# Substitutions in a minibinder against an alphaproteobacterial response regulator

The target is a response regulator from Alphaproteobacteria, or possibly one domain of it.

Target sequence: MSLSLLNNSDCIKVIVAEDEPLIAWMLEDALSGMGLVVVGPFATVAEASTCVLSEDPQLAVLDVDLADGAVYPLADALHKKNVPLIFHTANTDRVDLKGRYDGSRVVLKPSNVTLLQSVVEDACSRLRA

Starting binder sequence: SGVSREFMETIIAFVFGGEGPEAEEIWEDLSEEDEDELIEALSDAYEEIQEEYGLNERPLTKAERKEALRKLKRRFRAWVRRYMRRHGLRLSQ

The two are predicted to dock like this:
């Protein structure tokens, strides 16, 4: 197997959807610090959705409530593509996220950044396996 | 959207997690009054950042975003030091 193929397969792109600018920057900083390539962050479903096909992300960190509505159209598209979903959100009362998105993880706000990073790292380990 | 208690609590949780287990223990033990004081102080700092950087008016460079976050963390650390002096506590490191 060529060295270039192994290096390319180790580059994990994570799409990030979060509409609060300071939280989005902190997510980008935390995920980039783990060696991930951040697609976004996007404040809207519309912006994020235009990038799903072109960027082909391998992982998603999503808030449920975005500036242009709930994340579900984006989450549905990503789930259909077998992209693992990590929901980073304050509110799950209205939808059973784990039932709708089998295999998804939920990190409730507020929570410390190390908890989010551990959930993301677990997902990355599974992608690399 | 605007600054809410939930938003500020999320910021605090991120900042505490980055400062190590002693800071996280302080957060878990805060009285409601001390928590409200911290949230107010960080809300004031965030408003200053919004005004200084024009958060919704222009994109920020990566360097500008790091500096804004550093300013917020500095205000947080100042609050923690004041809290610790008030309670006779010390960080171990």
């Amino acid at each position: 197997m060529s060295l270039s193929l192994l290096n390319n397969s180790d580059c994990i792109k994570v799409i990030v959807a979060e509409d609060e600018p300071l939280i989005a920057w902190m997510l980008e900083d935390a995920l980039s610090g783990m060696g991930l390539v951040v697609v976004g962050p996007f404040a809207t479903v519309a912006e994020a959705s235009t990038c799903v096909l072109s960027e082909d992300p391998q992982l998603a960190v999503l808030d449920v409530d975005l500036a242009d509505g709930a994340v579900y159209p984006l989450a549905d598209a990503l789930h259909k593509k077998n992209v693992p979903l990590i929901f980073h959100t304050a509110n799950t009362d209205r939808v059973d996220l784990k039932g709708r998105y089998d295999g998804s993880r939920v990190v409730l706000k507020p929570s410390n950044v190390t908890l989010l990073q551990s959930v993301v790292e677990d997902a990355c380990s599974r992608l690399r396996a | 959207s605007g600054v809410s208690r939930e938003f500020m609590e999320t910021i605090i949780a991120f900042v505490f997690g980055g400062e190590g287990p002693e800071a996280e223990e302080i957060w878990e033990d805060l009285s409601e009054e001390d928590e409200d004081e911290l949230i107010e102080a960080l809300s004031d700092a965030y408003e200053e950042i919004q005004e200084e950087y024009g958060l919704n008016e222009r994109p920020l460079t990566k360097a500008e975003r790091k500096e804004a976050l550093r300013k917020l963390k500095r205000r947080f650390r100042a609050w923690v030091r004041r809290y610790m002096r008030r309670h006779g506590l010390r960080l171990s490191q």

All structures described here, and all gains, losses and neutral results, are computed rather than measured.

## Candidate 1: Ile11Leu, Phe14Met and Asn56Asp

Together, Ile11Leu, Phe14Met and Asn56Asp are predicted to be neutral, so the starting binder remains the working design. In binder helix 1, Leu11 keeps isoleucine's contacts with target Leu22 and Met26 but loses Ile23. Met14 covers target Met26, Leu27 and Val113 as the phenyl ring does, without reaching His88. Asp56, in a loop, makes no lasting contact. Similar nonpolar side chains seem able to cover this hydrophobic patch.

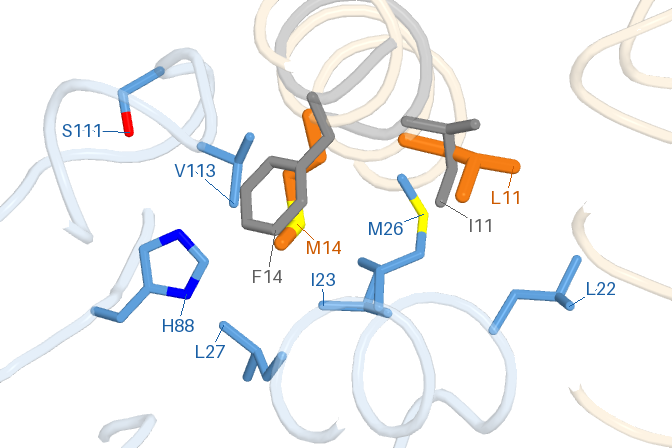
Phe14Met and Ile11Leu near target Leu22, Ile23, Met26, Leu27, His88 and Val113, with old side chains gray, new ones orange and target residues blue. Here and below, any dashes link polar atoms that lie close in one sampled model; the text goes by what most predictions agree on, which may be fewer bonds.

## Candidate 2: Glu6Arg, Glu9Gln and Arg75Leu

The candidate carrying Glu6Arg, Glu9Gln and Arg75Leu is predicted to bind about as well as the working design and is not kept. Helix 1 positions 6 and 9 still rest on target Ala90 and Pro110, respectively, while position 75 in helix 4 stays off the interface. Both target partners are uncharged, which may explain the indifference to charge.

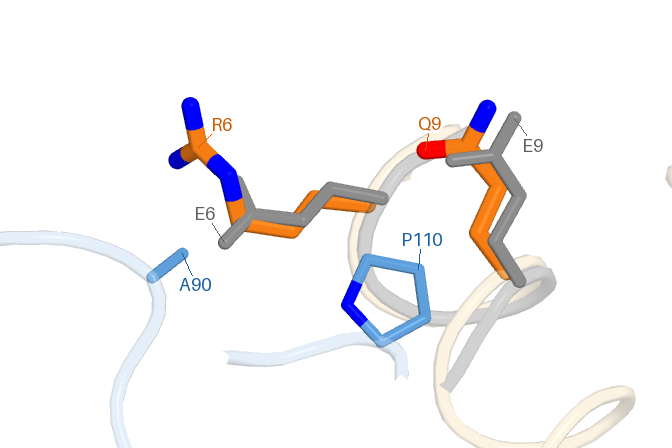
Glu6Arg and Glu9Gln beside target Ala90 and Pro110.

## Candidate 3: Phe7Thr and Trp27Tyr

With Phe7Thr and Trp27Tyr, the binder is predicted to bind far better and becomes the working design. In helix 1, Phe7 lies against target Glu20, Leu22 and Ile23, whereas Thr7 keeps only Glu20 and Ile23. Binder Glu9 also leaves target Pro110. A small polar residue may suit the acidic Glu20 better than a phenyl ring. Binder position 27 in helix 2 engages the target in neither form, but an indirect contribution cannot be excluded.

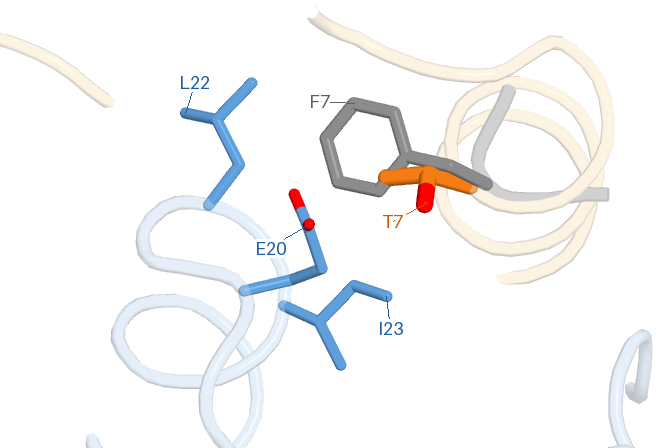
Phe7Thr with target Glu20, Leu22 and Ile23.

## Candidate 4: Ile11Leu and Phe14Met

On this new background, Ile11Leu and Phe14Met are predicted to be neutral and are set aside. Leu11 keeps target Leu22 and trades Met26 for Ile23. Met14 retains target Met26, Leu27 and Val113 but gives up His88 and Leu116. Elsewhere, binder Glu9 regains target Pro110 as binder Thr7 loses target Ile23, so the packing appears rearranged with little net effect.

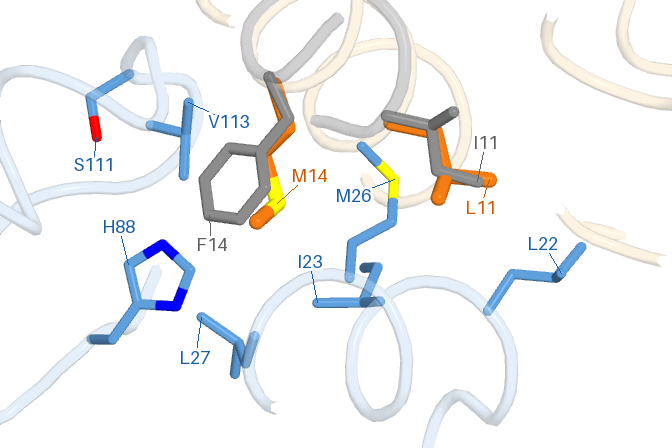
Phe14Met and Ile11Leu among target Leu22, Ile23, Met26, Leu27, His88 and Val113.

## Candidate 5: Phe14Met and Val15Leu

Pairing Phe14Met with Val15Leu is predicted to be beneficial, and both enter the working design. Met14 again sits on target Met26, Leu27 and Val113. Next to it in helix 1, Val15 only grazes target Met26, while the longer Leu15 settles against it. Because the earlier Met14 candidates are neutral, this added hydrophobic contact is a plausible source of the gain, although Val15Leu is not tested alone.

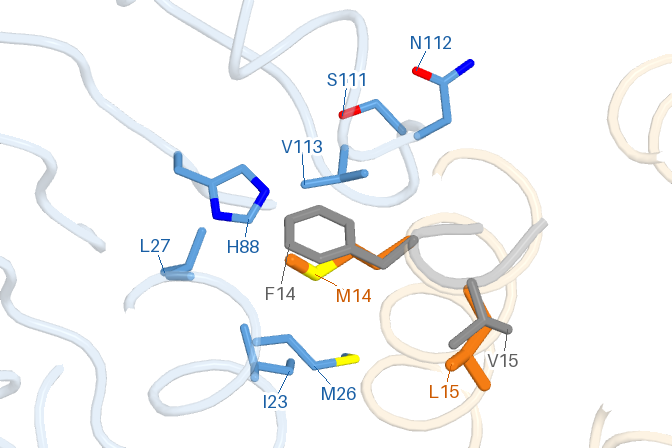
Phe14Met and Val15Leu near target Met26, Leu27, His88 and Val113.

## Candidate 6: Leu60Ile and Leu69Phe

The combination of Leu60Ile and Leu69Phe is predicted to be strongly deleterious and is dropped. Loop residue Leu60 leans on target Trp25, which Ile60 hardly reaches. In helix 4, Phe69 extends leucine's contact with target Trp25 to Met26 and Asp29. Meanwhile, binder Glu6, Glu9 and Met14 lose target Ala90, Pro110 and Leu27, respectively. The larger ring may gain local contact at the cost of unseating helix 1.

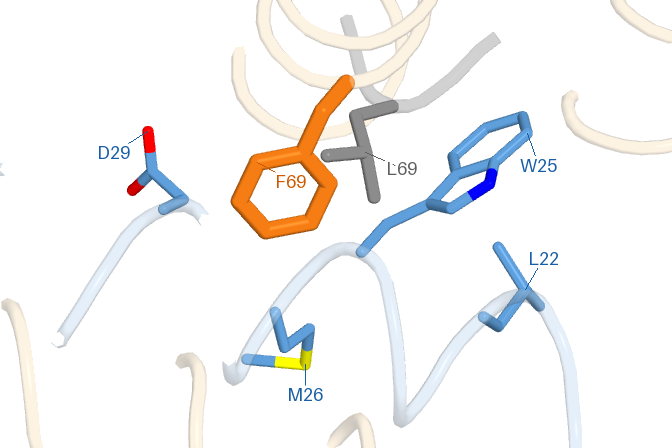
Leu69Phe with target Leu22, Trp25, Met26 and Asp29.

## Candidate 7: Glu24His and Leu69Phe

A binder with Glu24His and Leu69Phe is predicted to bind far worse, leaving the working design unchanged. In helix 2, His24 loses glutamate's hydrogen bond to target Asn112. Position 69 shifts from target Trp25 to Met26 and Asp29, and helix 1 again loses target Ala90 and Pro110. The recurring pattern casts suspicion on Phe69, though in both candidates the accompanying substitution also weakens a contact.

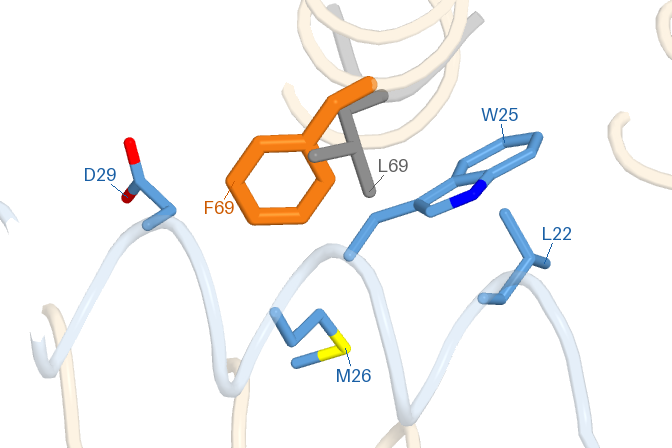
Leu69Phe beside target Leu22, Trp25, Met26 and Asp29.

## Candidate 8: Glu9Lys, Tyr46Lys and Arg65Lys

Glu9Lys, Tyr46Lys and Arg65Lys leave predicted binding about the same and are not adopted. In helix 3, Lys46 replaces tyrosine's hydrogen bond to target Glu20 with a salt bridge and still touches Leu22. In helix 4, Lys65 preserves arginine's packing against target Trp25 and its salt bridge to Glu28. Lys9 stays on target Pro110. Lysine, a hydrocarbon chain with a charged tip, apparently fills each role.

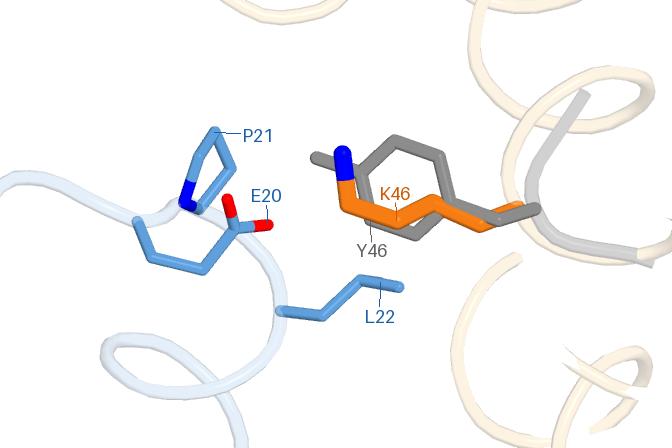
Tyr46Lys with target Glu20, Pro21 and Leu22.

## Candidate 9: Gly18Glu, Leu55Val and Lys73Arg

The candidate combining Gly18Glu, Leu55Val and Lys73Arg is predicted to bind better and becomes the working design. Arg73 in helix 4 forms a salt bridge with target Asp29, where lysine has no stable contact. Loop residue Val55 keeps leucine's contacts with target Pro21 and Trp25, and Glu18 in helix 1 only brushes target Met26 and Val113. Binder Tyr46 gains a hydrogen bond to the target Leu22 backbone, and binder Thr10 and Ala68 pick up target Pro110 and Trp25, respectively. The salt bridge is an attractive explanation, but it is not isolated.

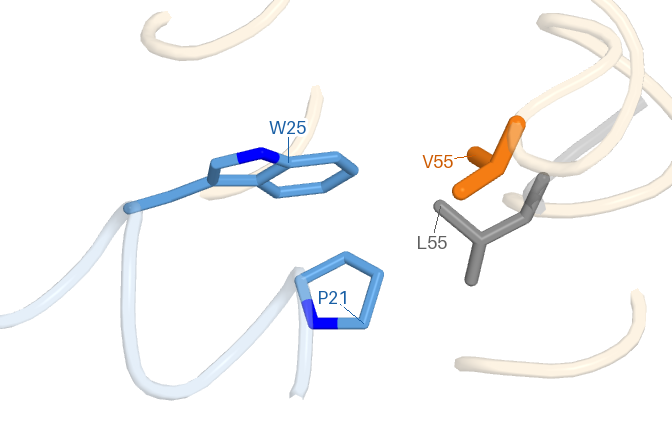
Leu55Val next to target Pro21 and Trp25.

## Candidate 10: Glu24Asp and Val55Leu

Glu24Asp with the reversion Val55Leu is predicted to be neutral, and the working design stands. The shorter Asp24 still hydrogen-bonds to target Asn112, and Leu55 covers target Pro21 and Trp25 as valine does. Either aliphatic residue seems adequate at position 55, suggesting that the preceding gain owes more to Gly18Glu or Lys73Arg.

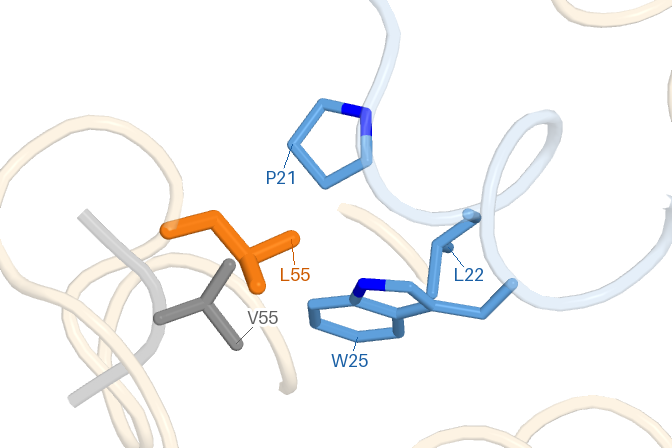
Val55Leu with target Pro21, Leu22 and Trp25.

## Candidate 11: Glu18Asp and Leu72Arg

Introducing Glu18Asp and Leu72Arg is predicted to be strongly deleterious, and neither is retained. Position 18 remains marginal to the interface. In helix 4, Leu72 contacts target Leu22, but Arg72 lies against Trp25 instead. Hydrogen bonds from the binder's Gly17 backbone to target Thr114 and from binder Glu24 to target Asn112 disappear. A charge probably fits poorly beside the nonpolar Leu22 and may shift the binder, though Asp18 could contribute.

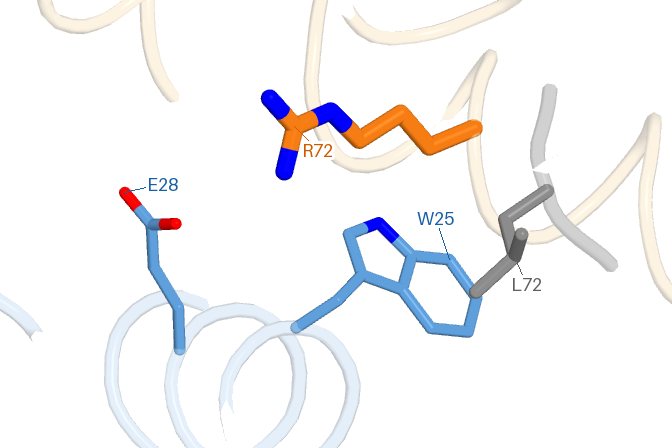
Leu72Arg near target Trp25 and Glu28, with the old binder superimposed on the new pose.

## Candidate 12: Ala13Ile and Tyr46Leu

With Ala13Ile and Tyr46Leu, the candidate is predicted to bind worse and is discarded. In helix 1, Ile13 adds target Asn112 to alanine's contacts with Pro110 and Ser111. Leu46 still touches target Leu22, but its side chain cannot make tyrosine's hydrogen bonds to target Glu20 and the Leu22 backbone. The penalty could reflect these missing bonds, crowding at position 13, or both.

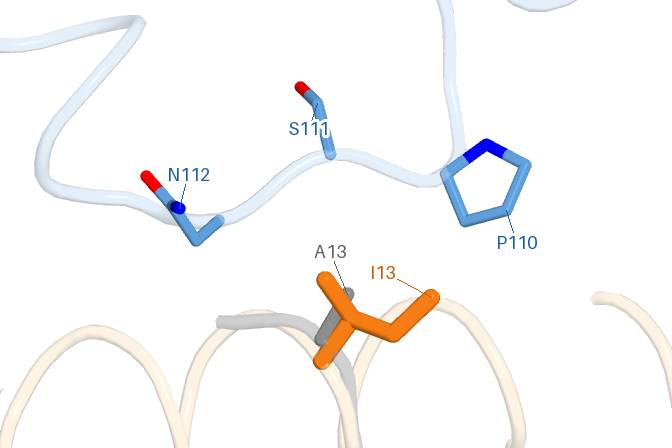
Ala13Ile beside target Pro110, Ser111 and Asn112.

## Candidate 13: Arg65Val and Arg73Asn

Arg65Val and Arg73Asn are jointly predicted to be deleterious, so both arginines stay. Val65 touches target Pro21, Leu22 and Trp25 but forfeits the salt bridge to Glu28, while Asn73 loses the one to target Asp29. Binder Lys62 now pairs with target Glu28, apparently without making up the difference. This acidic side of the target helix seems to favor long polar or basic partners.

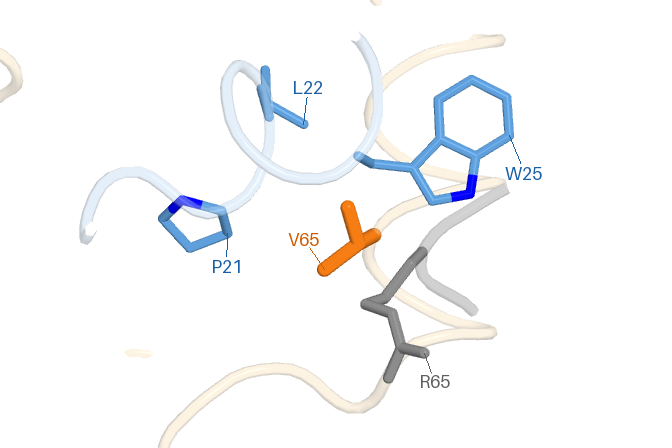
Arg65Val near target Pro21, Leu22 and Trp25, with the old binder overlaid on the new pose.

## Candidate 14: Ile11Tyr and Ala13Phe

The aromatic substitutions Ile11Tyr and Ala13Phe give a candidate that is predicted to bind worse and is not kept. Tyr11 retains target Leu22 and exchanges Ile23 for Met26, while Phe13 adds target Asn112. Binder Met14 and Leu15 lose target Leu27 and Met26, respectively, and binder Gly17 loses its hydrogen bond to target Thr114. Binder Glu18 also approaches the like-charged target Asp29. The added bulk plausibly disturbs how helix 1 sits.

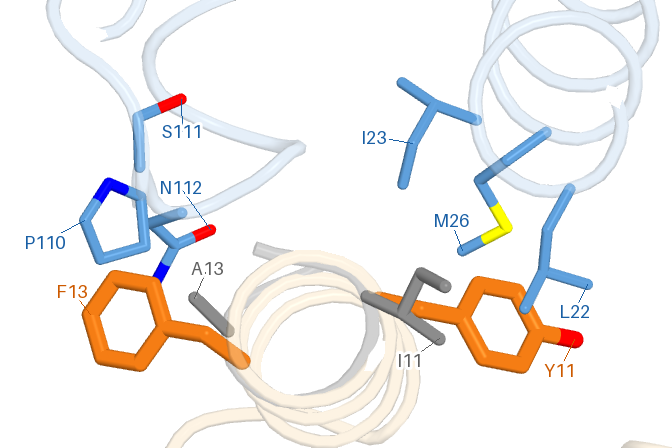
Ala13Phe and Ile11Tyr with target Leu22, Ile23, Met26, Pro110, Ser111 and Asn112.

## Candidate 15: Glu6Ala and Thr10Asp

For Glu6Ala with Thr10Asp, the predicted effect is neutral, and the working design is unchanged. Ala6 no longer reaches target Ala90. Asp10, also in helix 1, keeps threonine's contacts with target Lys109 and Pro110 but loses Ile23, and it forms no salt bridge with that lysine. The lost contacts appear dispensable in this combination.

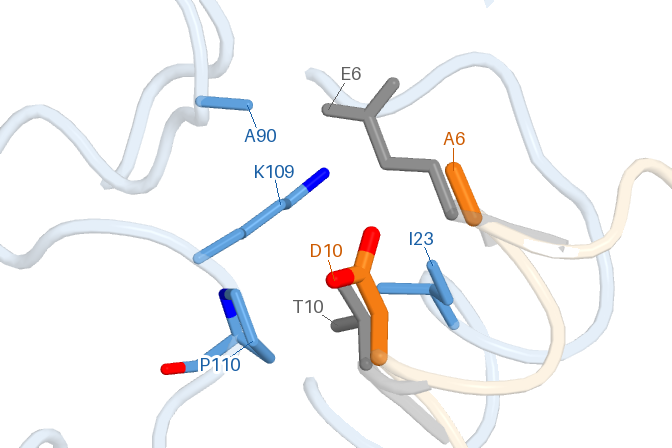
Thr10Asp and Glu6Ala near target Ile23, Ala90, Lys109 and Pro110.

## Candidate 16: Ala13Ser and Arg65Val

Combining Ala13Ser and Arg65Val is predicted to be deleterious, and the pair is dropped. Ser13 stays on target Pro110 and adds a hydrogen bond to the Ser111 backbone. Val65 keeps target Trp25 but cannot pair with Glu28. Binder Tyr46 also loses its hydrogen bonds to target Glu20 and Leu22, and binder Val55 leaves target Pro21. These losses seem to outweigh the new bond.

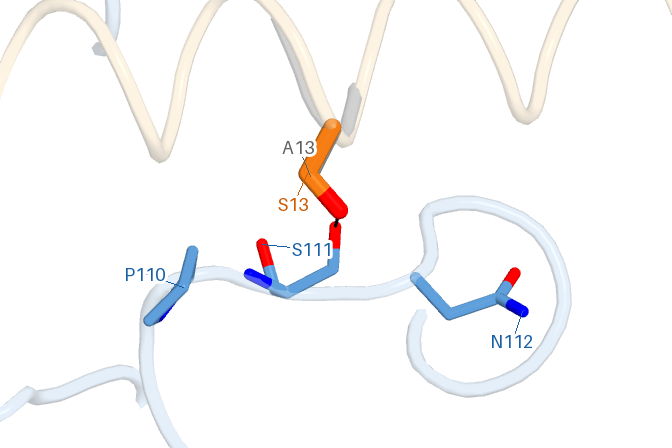
Ala13Ser with target Pro110, Ser111 and Asn112.

## Candidate 17: Thr10Trp and Lys62Arg

A binder bearing Thr10Trp and Lys62Arg is predicted to bind worse and is set aside. Position 62 in helix 4 only skims target Glu28 and Ser32 in either form. Trp10 adds target Ala90 to threonine's contacts, but binder Ala13 and Met14 lose target Ser111 and Leu27, respectively, and binder Tyr46 loses its hydrogen bond to target Glu20. The large indole may act as a wedge.

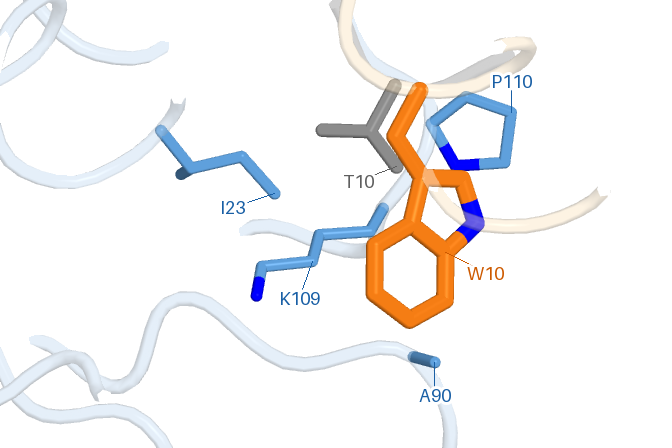
Thr10Trp among target Ile23, Ala90, Lys109 and Pro110.

## Candidate 18: Ala13Ser and Arg65Gln

Ala13Ser together with Arg65Gln is predicted to be neutral and is not carried forward. Ser13 again hydrogen-bonds to the target Ser111 backbone. Gln65 stays against target Trp25 without a salt bridge, and binder Lys62 takes over the pairing with target Glu28. Candidate 16 differs only at position 65, so glutamine is favored over valine there, perhaps because its longer, polar side chain leaves the hydrogen bonds of binder Tyr46 undisturbed.

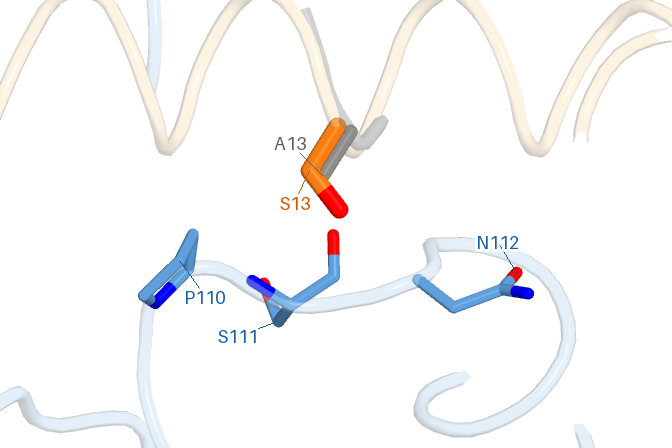
Ala13Ser beside target Pro110, Ser111 and Asn112.

## Candidate 19: Glu9Trp, Arg65Met and Leu69Gly

The candidate with Glu9Trp, Arg65Met and Leu69Gly is predicted to bind far worse and is discarded. Trp9 remains on target Pro110. Met65 contacts target Leu22 and Trp25, leaving Glu28 to binder Lys62. Gly69 gives up nearly all of leucine's packing against target Trp25, Met26 and Asp29, and binder Thr10 and Ala13 lose target Pro110. Glycine probably leaves a gap and may destabilize helix 4, although the effects of these substitutions cannot be separated.

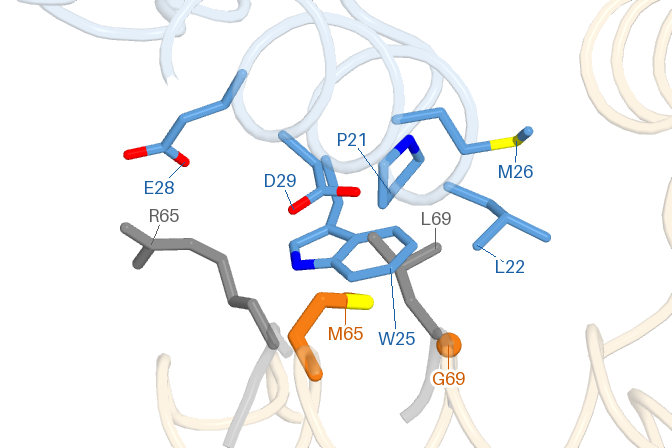
Arg65Met and Leu69Gly with target Pro21, Leu22, Trp25, Met26, Glu28 and Asp29.

## The resulting design

Candidate 9 is the best design overall. It carries Phe7Thr, Phe14Met, Val15Leu, Gly18Glu, Trp27Tyr, Leu55Val and Lys73Arg, has a confidently modelled interface, and is predicted to bind far better than the starting binder.

Final binder sequence: SGVSRETMETIIAMLFGEEGPEAEEIYEDLSEEDEDELIEALSDAYEEIQEEYGVNERPLTKAERKEALRKLRRRFRAWVRRYMRRHGLRLSQ

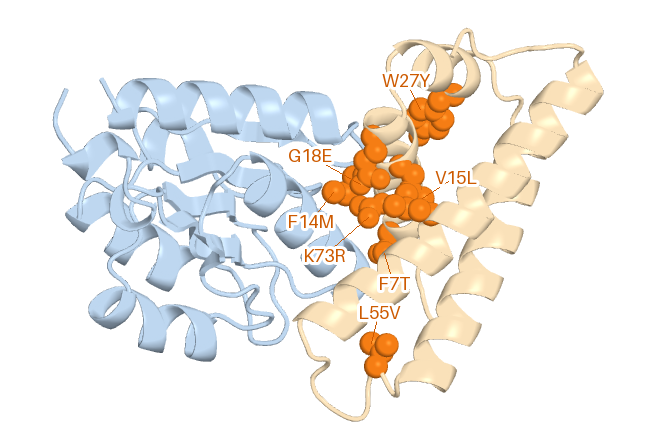
The whole final complex, with the target pale blue, the binder pale orange and side chains that differ from the start as orange spheres.

## What the predictions favor

The predictions favor medium-sized nonpolar side chains around target Leu22, Ile23, Trp25, Met26 and Leu27. The binder supplies Ile11, Met14 and Leu15 from helix 1, Val55 and Leu60 from a loop, and Leu69 and Leu72 from helix 4. Small residues are preferred at binder position 7, beside target Glu20, and at positions 10 and 13, against the target loop around Pro110.

Around this core, the favored designs carry polar partners: tyrosine or lysine at binder position 46 for target Glu20, an acidic residue at 24 for target Asn112, and arginine at 73 for target Asp29. Binder position 65 accepts arginine, lysine or glutamine against target Trp25, whereas positions 6 and 9 tolerate changes of charge.

Because the substitutions are made in groups, individual penalties are inferred. With that caution, the predictions argue against bulky residues at binder positions 10 and 13, aromatic rings at 11 and 69, glycine at 69, arginine at 72, valine at 65 and loss of the polar group at 46. They favor side chains that fit their own site while leaving the rest of the interface in place.